This target sequence is annotated as dihydrodipicolinate reductase from Rhodobacterales, an enzyme of bacterial lysine synthesis, and may represent only one domain: MCPKTNRFPPTVNAMSVPMALVLVMSLATPCWAQGTQNIRTRDEFLALVEGARLSTLGMVMRIRGDGSITGRAFGTPLRGTWDWSDTYFCSALRFGGRNHARNCQTVMVISHTLRMTEDEGRGLFTDFWLRR

The starting binder was an antibody Fv, a heavy-chain and a light-chain variable domain: VH: EVQLVQSGGDLVQPGGSLRLSCAVSGFTLSNYFMTWVRQAPGRGLEWVSLIAPKDIKLYADSVKGRFTISRDNSKNTLYLQMNSLRVEDTAVYYCARAEGPIGDGAREEYWGQGTLVTVSS VL: DIQMTQSPSALSASVGDRVTITCQASQDVDNFLNWYQQKPGKAPKLLIYDASNLATGVPSRFSGGGSGTDFTFTISSLQPEDIATYYCHQLDDSKFTFGQGTKVELK

Folding the sequences together gives this model.
Amino acid sequence: MCPKTNRFPPTVNAMSVPMALVLVMSLATPCWAQGTQNIRTRDEFLALVEGARLSTLGMVMRIRGDGSITGRAFGTPLRGTWDWSDTYFCSALRFGGRNHARNCQTVMVISHTLRMTEDEGRGLFTDFWLRR
Amino acid sequence: EVQLVQSGGDLVQPGGSLRLSCAVSGFTLSNYFMTWVRQAPGRGLEWVSLIAPKDIKLYADSVKGRFTISRDNSKNTLYLQMNSLRVEDTAVYYCARAEGPIGDGAREEYWGQGTLVTVSS
Amino acid sequence: DIQMTQSPSALSASVGDRVTITCQASQDVDNFLNWYQQKPGKAPKLLIYDASNLATGVPSRFSGGGSGTDFTFTISSLQPEDIATYYCHQLDDSKFTFGQGTKVELK
């Protein structure tokens, strides 16, 4: 049984680690690293979100492999487009009569939630529950 | 640890204005949904307003056009500006960190202590 | 607006009794429904989130169920400290409405 922790492990950039080191680290993965994962590729992202509803307070959306986003936000229709660029989820949304310009976000799984952090990880984050 | 400390409640005349404050500590205000909920004396809970990340603001129909939710991130403080007050706005007002997804599956919700607003001539 | 109707408005029960409160939504709210406990002079306390999940530190005698429009809240064995008013609260629509409340008293 893993103890819960309020702290994430120190940032380790897995993209710079050789494949053999990644396999060794996987065999020795400490309990506190379970339930957190940076999503770095389009295929990882789609495996996670395709067919799921992403929901938070007043907002629900579906992200599809064709680059479309549909849903509801605060009682109004939500529409959008997305693409994957480098290690980022980049989306543009429209809801509530307003356009929300394309922003590239880091994607992290934290236990059973998906955290999207704006401005390539430097901005505000939004946590989504993944519901199937 | 996490605290929401409210202030600004008062007795005001109909048509008057009042600003409620909710000073938070133990978390970064701008990352969370924040809400105002009120309770008239002897009555049930009534949702008033919510502010989401990216400053998306929602209001109950009964207060829309009269109340404005806002926050000052440098002061870590949530506000409710109440204008054109009516007798039916008399209530204890609560601020809260609204519940939403939390990374490890644990759910915790935090409420202020409440502040009384009385609208009376 | 989504109307939330609780039943009953009040009830009396003895220590150890099973208490059931229902909440009906005027529209499908999926499972975006919370249950709150409020004691006089205190802020509300979250007990159940997303219809059926216990909030942190909430005793296991509390439970919730349902989805869509029909929801139940149950105290399996009423304790003296459970005397309070209970509210359902929907979080699906842009007007996050509460039920009218159910006052639970000792018989």

Residues are numbered sequentially along each chain. The structures and binding outcomes described here all came from computational structure prediction; none was measured in an experiment.

The site on the target was a mostly β-stranded surface with two loop segments, L57-G58 and F74-G75. Its character was mixed. L57, F74, F128 and W129 offered hydrophobic surface, while R53, R72, R131, E118 and D127 supplied charge. In the starting model, heavy-chain F33, I56 and L58 packed against F74, with F33 also reaching T56 and L57, and I56 also reaching F95. Heavy-chain N31 lay against F125, K54 formed a salt bridge with E118, and P101 sat among T113, D127, F128 and W129. The light chain faced the arginines: D30 paired with R53, D50 with R131 and D92 with R72, while N31 hydrogen-bonded to R131 and F32 packed on S55 and R131. Light-chain L91, S94 and F96 contacted L57, F74 and G58 respectively.

**Variant 1: heavy-chain G100D + G105P**

The first variant carried two substitutions in CDR-H3, G100D and G105P. Computationally, the binder carrying them bound unfavorably compared with the current lead, the starting design, which was therefore retained. Neither glycine had made a steady target contact. The variant's own placement was too uncertain for new contacts to be read. Proline is far more rigid than glycine, so a loss of loop flexibility may have contributed, although the two substitutions were not separated.

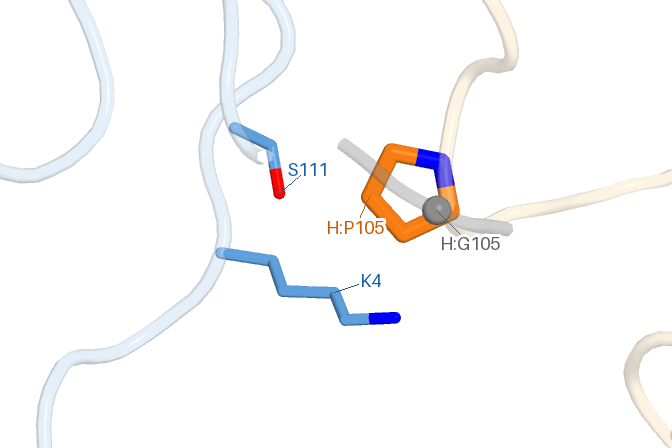
Heavy-chain G105P laid onto the earlier design's pose, with the old side chain in gray, the new one in orange and target residues K4 and S111 in blue. Here and below, any dashes link polar atoms that lie close in one sampled model; some don't hold up in repeat predictions, and the text doesn't count them.

**Variant 2: heavy-chain A98L + G100T, light-chain N31D**

This variant combined A98L and G100T in CDR-H3 with N31D in CDR-L1. Seemingly, its affinity for the target was higher than that of the current lead, and all three substitutions were carried forward. Heavy-chain A98 had only grazed L57, whereas L98 packed on it; T100 lay lightly against L57 and W129. Light-chain N31 had hydrogen-bonded to R131, and D31 formed a salt bridge with it. The added negative charge plausibly suited that arginine, but the pose also shifted, and the gain belonged to the set.

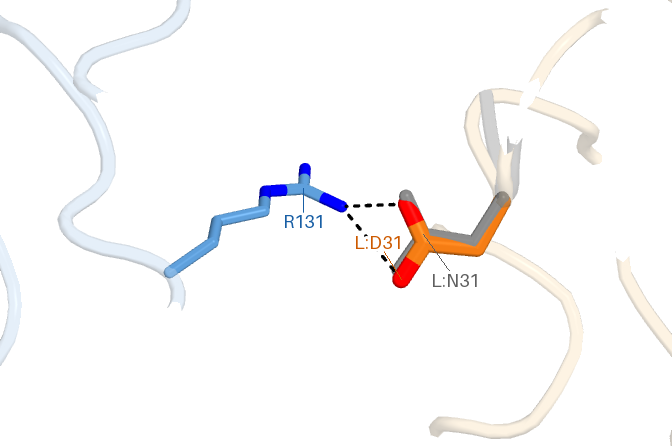
Light-chain N31D near target residue R131, with the old binder laid onto the new pose.

**Variant 3: heavy-chain G26Y + N31L**

Two CDR-H1 substitutions followed, G26Y and N31L. The variant was predicted to bind the target worse, and neither was kept. In the current lead, G26 had no steady contact with the target and N31 packed on F125. No dependable pose emerged for the variant, so the fate of the F125 contact was unknown. A bulky tyrosine in place of a glycine may have disturbed the loop, but this remains an inference about one half of a pair.

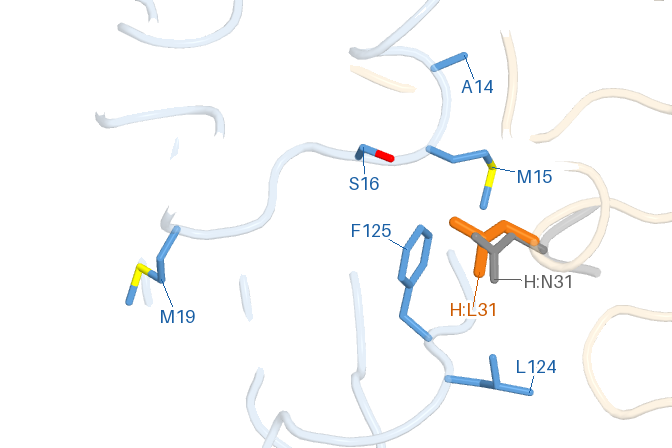
Heavy-chain N31L with target residues A14, M15, S16, M19, L124 and F125.

**Variant 4: heavy-chain L58T + R97Y**

The next variant joined L58T in CDR-H2 to R97Y at the start of CDR-H3. Computationally, it bound comparably to the current lead, which stayed unchanged. Both L58 and T58 packed on F74, and position 97 touched nothing steadily before or after. The pose shifted, bringing a hydrogen bond from the N31 side chain to the backbone of F125, packing of K54 on E118, and a salt bridge between heavy-chain E99 and target R7. The retained F74 contact may explain why the shorter, more polar T58 was tolerated.

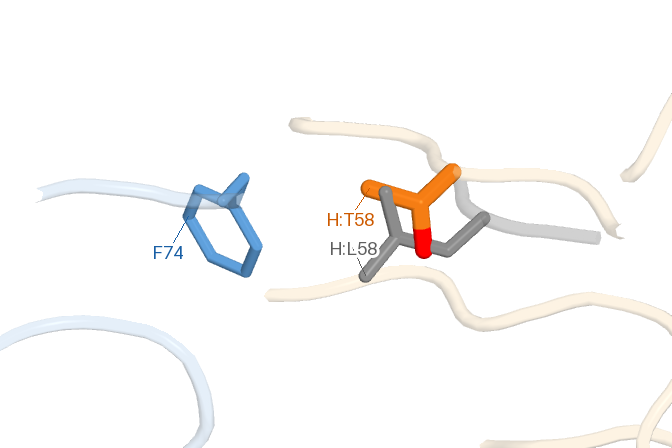
Heavy-chain L58T beside target residue F74.

**Variant 5: heavy-chain I56W + light-chain D93N**

Here I56W in CDR-H2 was paired with D93N in CDR-L3. Seemingly, the variant's affinity for the target was the same as that of the current lead, and neither substitution was adopted. I56 had packed on F74; W56 spread over M59, F74, F95 and H100. On the light chain, D93 had formed a salt bridge with R72, whereas N93 only skimmed F74 and G75. The wider aromatic contact may have offset the lost charge pairing, though the pose shifted as well.

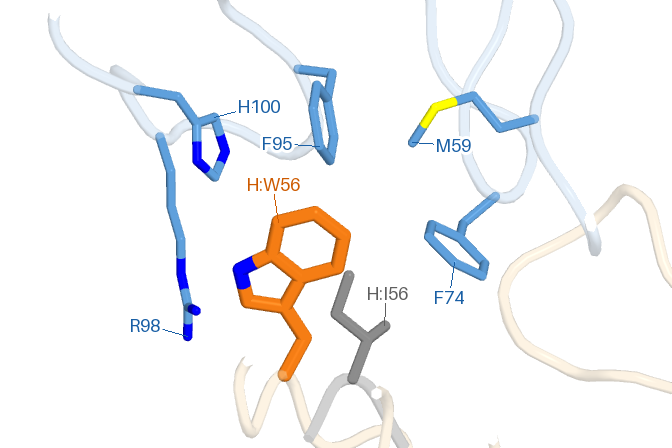
Heavy-chain I56W with target residues M59, F74, F95, R98 and H100.

**Variant 6: heavy-chain T28I + I56F**

T28I in CDR-H1 was tested together with I56F in CDR-H2. The variant was predicted to bind the target about as well as the current lead, which was kept. Position 28 made no steady target contact with either side chain. Both I56 and F56 packed on F74, and K54 additionally packed on E118. Phenylalanine is hydrophobic like isoleucine, which probably made it an acceptable, if unrewarding, replacement beside F74.

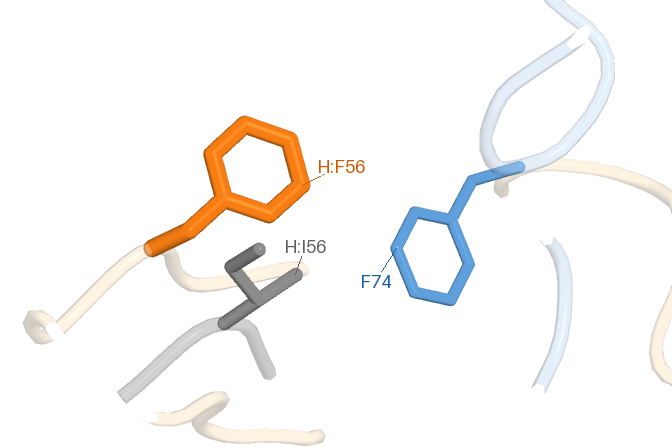
Heavy-chain I56F beside target residue F74.

**Variant 7: heavy-chain L98S + G103S**

This variant placed serine at two CDR-H3 positions, L98S and G103S. Computationally, it bound unfavorably compared with the current lead, so L98 and G103 remained. L98 had packed on L57, while G103 had no steady contact. The serine variant was not placed reliably enough to show what replaced them. Serine is small and polar, so the loss of hydrophobic surface facing L57 offers a plausible but unisolated reason.

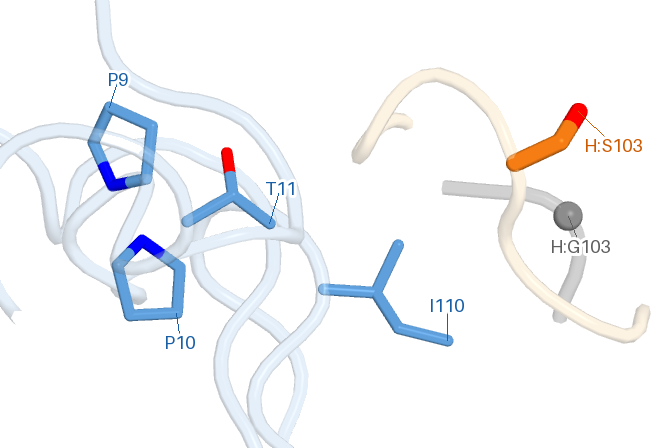
Heavy-chain G103S with target residues P9, P10, T11 and I110.

**Variant 8: heavy-chain Y32E + L58R**

Two charged residues were introduced, Y32E in CDR-H1 and L58R in CDR-H2. Seemingly, the variant's affinity was the same as that of the current lead, and neither was carried forward. Position 32 stayed free of steady contact, and R58, like L58, packed on F74. Elsewhere the shifted pose exchanged contacts: F33 reached T56 and E99 packed on W129, but L98 no longer packed on L57 and heavy-chain R107 came near R131, a like charge. These mixed changes were consistent with little net effect.

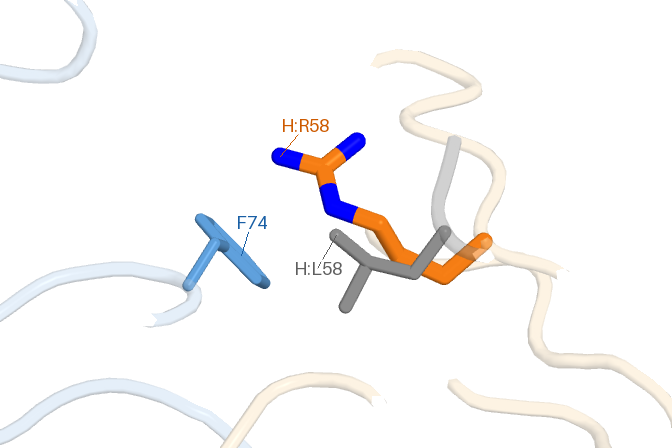
Heavy-chain L58R beside target residue F74.

**Variant 9: heavy-chain L98Y + R107Q**

L98Y and R107Q, both in CDR-H3, were tried together. The variant was predicted to bind the target about as well as the current lead, which was left in place. Y98 packed on L57 just as L98 had. R107 had packed on W129, and Q107 made no steady contact. Tyrosine's large aromatic ring could evidently maintain the L57 contact in the model, and losing the R107 contact carried no visible penalty in this combination.

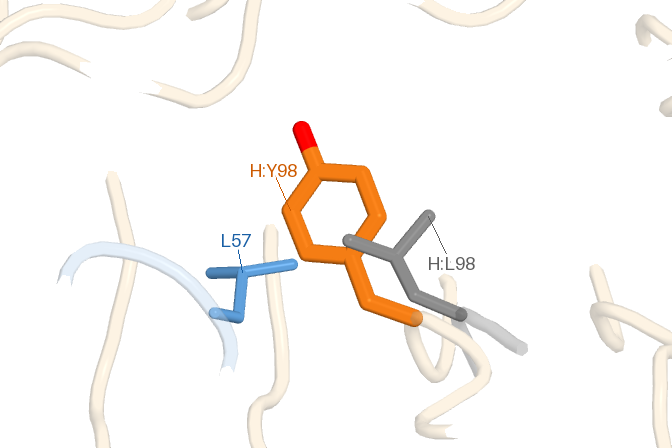
Heavy-chain L98Y beside target residue L57.

**Variant 10: heavy-chain I102N + G103A**

This variant altered neighboring residues near the tip of CDR-H3, I102N and G103A. Computationally, it bound favorably compared with the current lead, and both substitutions were retained. I102 had packed on D127; N102 instead made a hydrogen bond through its backbone to T113. G103 had lacked steady contact, whereas A103 packed on I110 and hydrogen-bonded through its backbone to S111. Alanine's small methyl group may have filled space beside I110, though the pair cannot be credited separately.

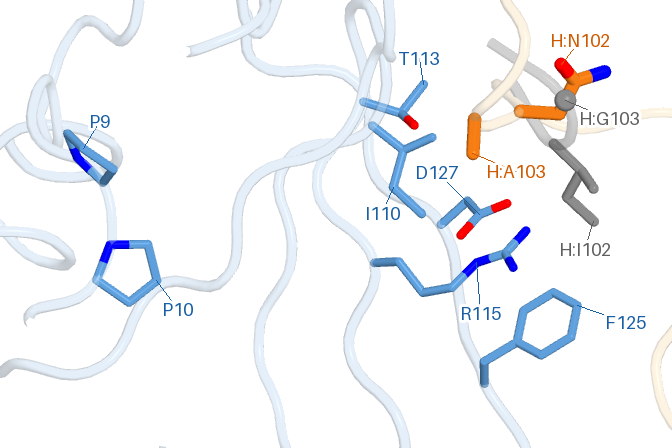
Heavy-chain I102N and G103A with target residues P9, P10, I110, T113, R115, F125 and D127.

**Variant 11: heavy-chain E99L + light-chain D92F**

E99L in CDR-H3 was combined with D92F in CDR-L3. Seemingly, the variant's affinity for the target was higher than that of the current lead, and both substitutions were carried forward. E99 had barely met L57, while L99 packed on W129. D92, by then without steady contact, gave way to F92, which packed on R72 and shared a backbone-backbone hydrogen bond with G75. Elsewhere, A103 gained a backbone hydrogen bond to D127, R107 packed on W129, and light-chain D31 paired with R53. The new hydrophobic contact at W129 probably helped, within a joint effect.

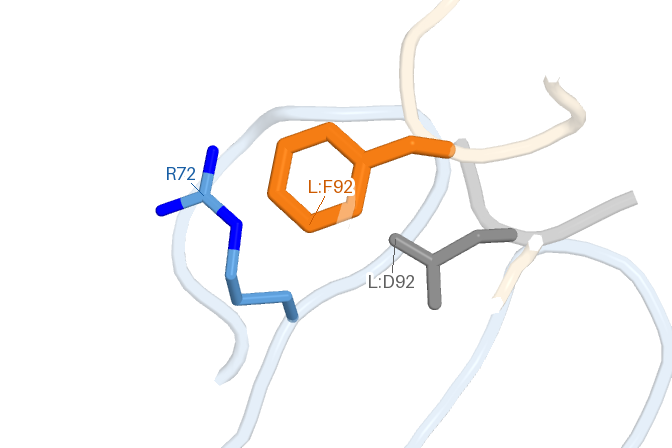
Light-chain D92F beside target residue R72.

**Variant 12: heavy-chain L99F + light-chain D31T + S94N**

Three substitutions were made at once: heavy-chain L99F, light-chain D31T and light-chain S94N. The variant was predicted to bind the target about as well as the current lead, and none was adopted. F99 packed on W129 as L99 had. T31 merely brushed R53, losing D31's salt bridge, and N94 kept the backbone-backbone hydrogen bond with F74 but not the packing. A103 gained packing on R115 and L91 a backbone-backbone hydrogen bond with G58, while R107 left W129. These gains may have balanced the losses.

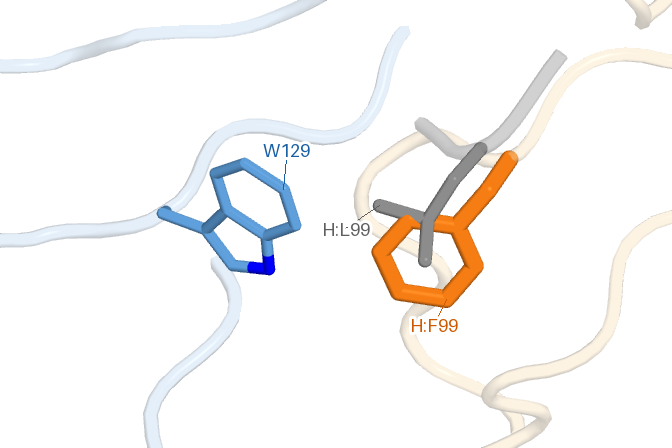
Heavy-chain L99F beside target residue W129.

**Variant 13: heavy-chain L50G + T100W**

L50G in CDR-H2 was joined to T100W in CDR-H3. Computationally, this binder bound unfavorably compared with the current lead, so L50 and T100 stayed. L50 had touched L57 lightly, and G50 made no steady contact. Both T100 and W100 packed on L57, but the light-chain S94 backbone-backbone hydrogen bond with F74 disappeared. Removing the leucine side chain and inserting a much larger tryptophan may together have fitted the surface poorly.

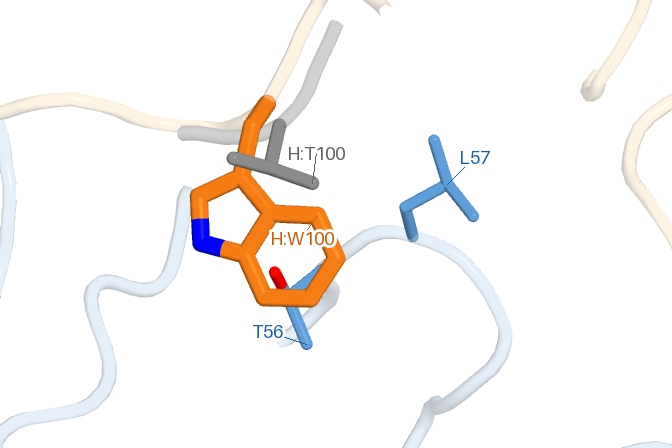
Heavy-chain T100W with target residues T56 and L57.

**Variant 14: heavy-chain N31Q + K54I**

This variant carried N31Q in CDR-H1 and K54I in CDR-H2. Seemingly, its affinity was the same as that of the current lead, which remained in use. N31 had lightly met L124, and Q31 packed on F125. K54 had formed a salt bridge with E118, whereas I54 only grazed L124. Isoleucine cannot pair with a charge, so the unchanged outcome suggested that the salt bridge was dispensable here, or that Q31's contact compensated.

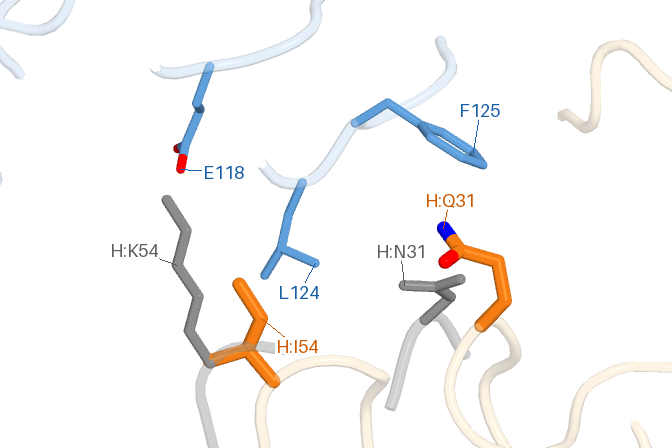
Heavy-chain N31Q and K54I with target residues E118, L124 and F125.

**Variant 15: heavy-chain L50M + N102Y**

L50M in CDR-H2 was paired with N102Y in CDR-H3. The variant was predicted to bind the target about as well as the current lead, and neither substitution was kept. M50 packed on F74, where L50 had only lightly touched L57. N102 had weak contacts with T113, R115 and D127; Y102 retained only a weak one with D127. Methionine is hydrophobic like leucine, which may explain its tolerance.

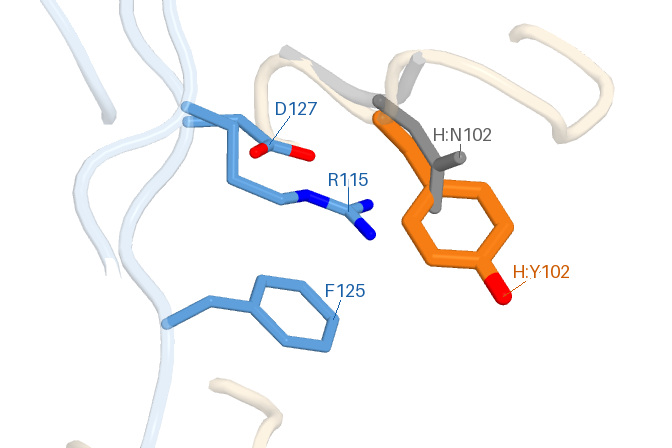
Heavy-chain N102Y with target residues R115, F125 and D127.

**Variant 16: light-chain F92K + S94R**

Two basic residues were placed in CDR-L3, F92K and S94R. Computationally, the variant bound unfavorably compared with the current lead, so F92 and S94 were retained. F92 had packed on R72 and shared a backbone-backbone hydrogen bond with G75; K92 instead sat near R72 with the same charge. R94 still packed on F74 but lost S94's backbone-backbone hydrogen bond, and light-chain D30 lost its salt bridge with R53. Charge repulsion at R72 was a likely contributor.

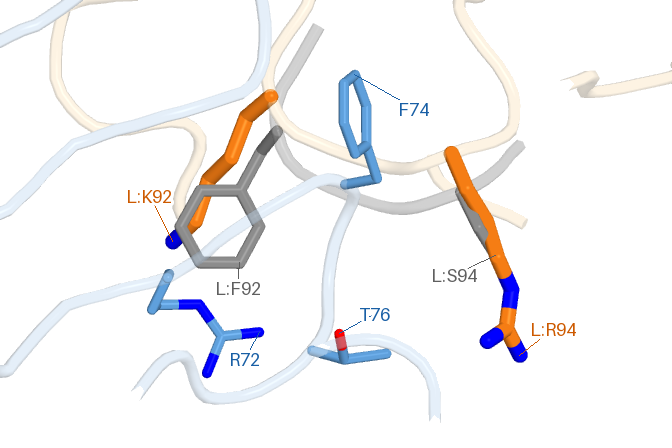
Light-chain F92K and S94R with target residues R72, F74 and T76.

**Variant 17: heavy-chain F33Y + light-chain D93S**

F33Y in CDR-H1 was combined with D93S in CDR-L3. Seemingly, the variant's affinity for the target was higher than that of the current lead, and both substitutions were accepted. Y33 packed on L57 and F74 exactly as F33 had, and S93 skimmed F74 and G75 just as D93 had. The light-chain D50 salt bridge with R131 was even lost. The listed contacts therefore did not explain the improvement.

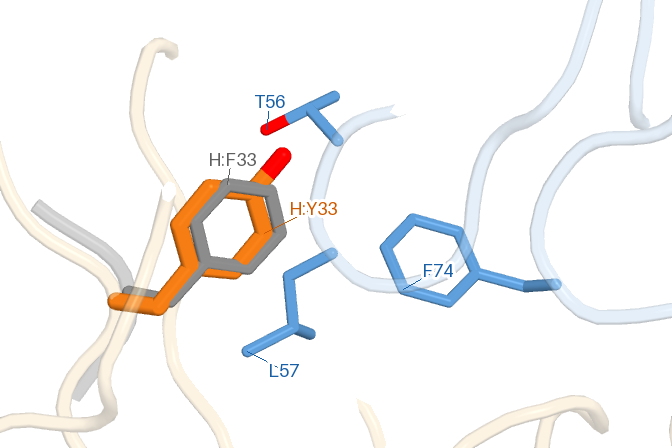
Heavy-chain F33Y with target residues T56, L57 and F74.

**The final design and what the site favored**

The last variant was the best overall, and it was predicted to bind far better than the starting design: VH: EVQLVQSGGDLVQPGGSLRLSCAVSGFTLSNYYMTWVRQAPGRGLEWVSLIAPKDIKLYADSVKGRFTISRDNSKNTLYLQMNSLRVEDTAVYYCARLLTPNADGAREEYWGQGTLVTVSS VL: DIQMTQSPSALSASVGDRVTITCQASQDVDDFLNWYQQKPGKAPKLLIYDASNLATGVPSRFSGGGSGTDFTFTISSLQPEDIATYYCHQLFSSKFTFGQGTKVELK

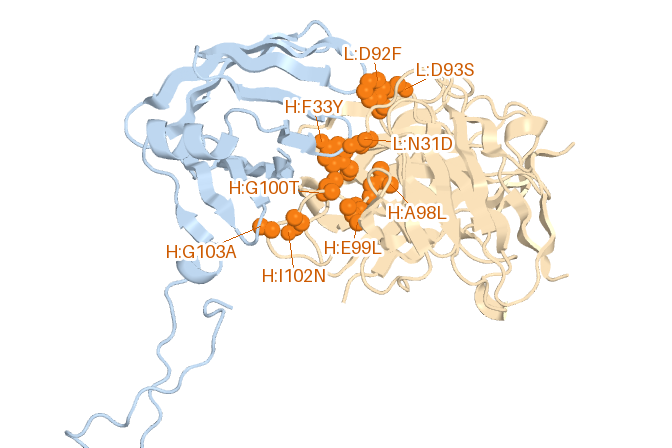
The whole final complex, with the target in pale blue, the binder in pale orange and the side chains that differ from the start as orange spheres.

The predictions favored a binder whose heavy chain covers L57, F74 and W129 with hydrophobic side chains. At position 98, leucine or tyrosine suited L57, whereas serine appeared in a losing pair. At 99, leucine or phenylalanine packed on W129. Position 50 accepted leucine or methionine; glycine there failed only in company with T100W, so both changes deserve caution. Positions 56 and 58 were permissive beside F74, and tyrosine at 33 kept its aromatic contact there.

Near the tip of CDR-H3, a compact A103 packed on I110 and T113 in the final model, next to P101, which contacted T56, D127, F128 and W129. Serine at 103 was tested only alongside the loss of L98, so its own effect is unknown. Position 102 tolerated tyrosine as well as asparagine.

On the light chain, acidic D30 and D31 faced R53 and R131 in the final model, although threonine at 31 was tolerated in combination. F92 lay against R72, where lysine is best avoided because it brings like charge. S94 could become asparagine without apparent cost, while arginine there lost only together with F92K. The K54 salt bridge with E118 looked helpful but not essential. Overall, the predictions favored hydrophobic cover first, acidic residues near the arginines second, and restraint in placing rigid or bulky residues at the CDR glycines.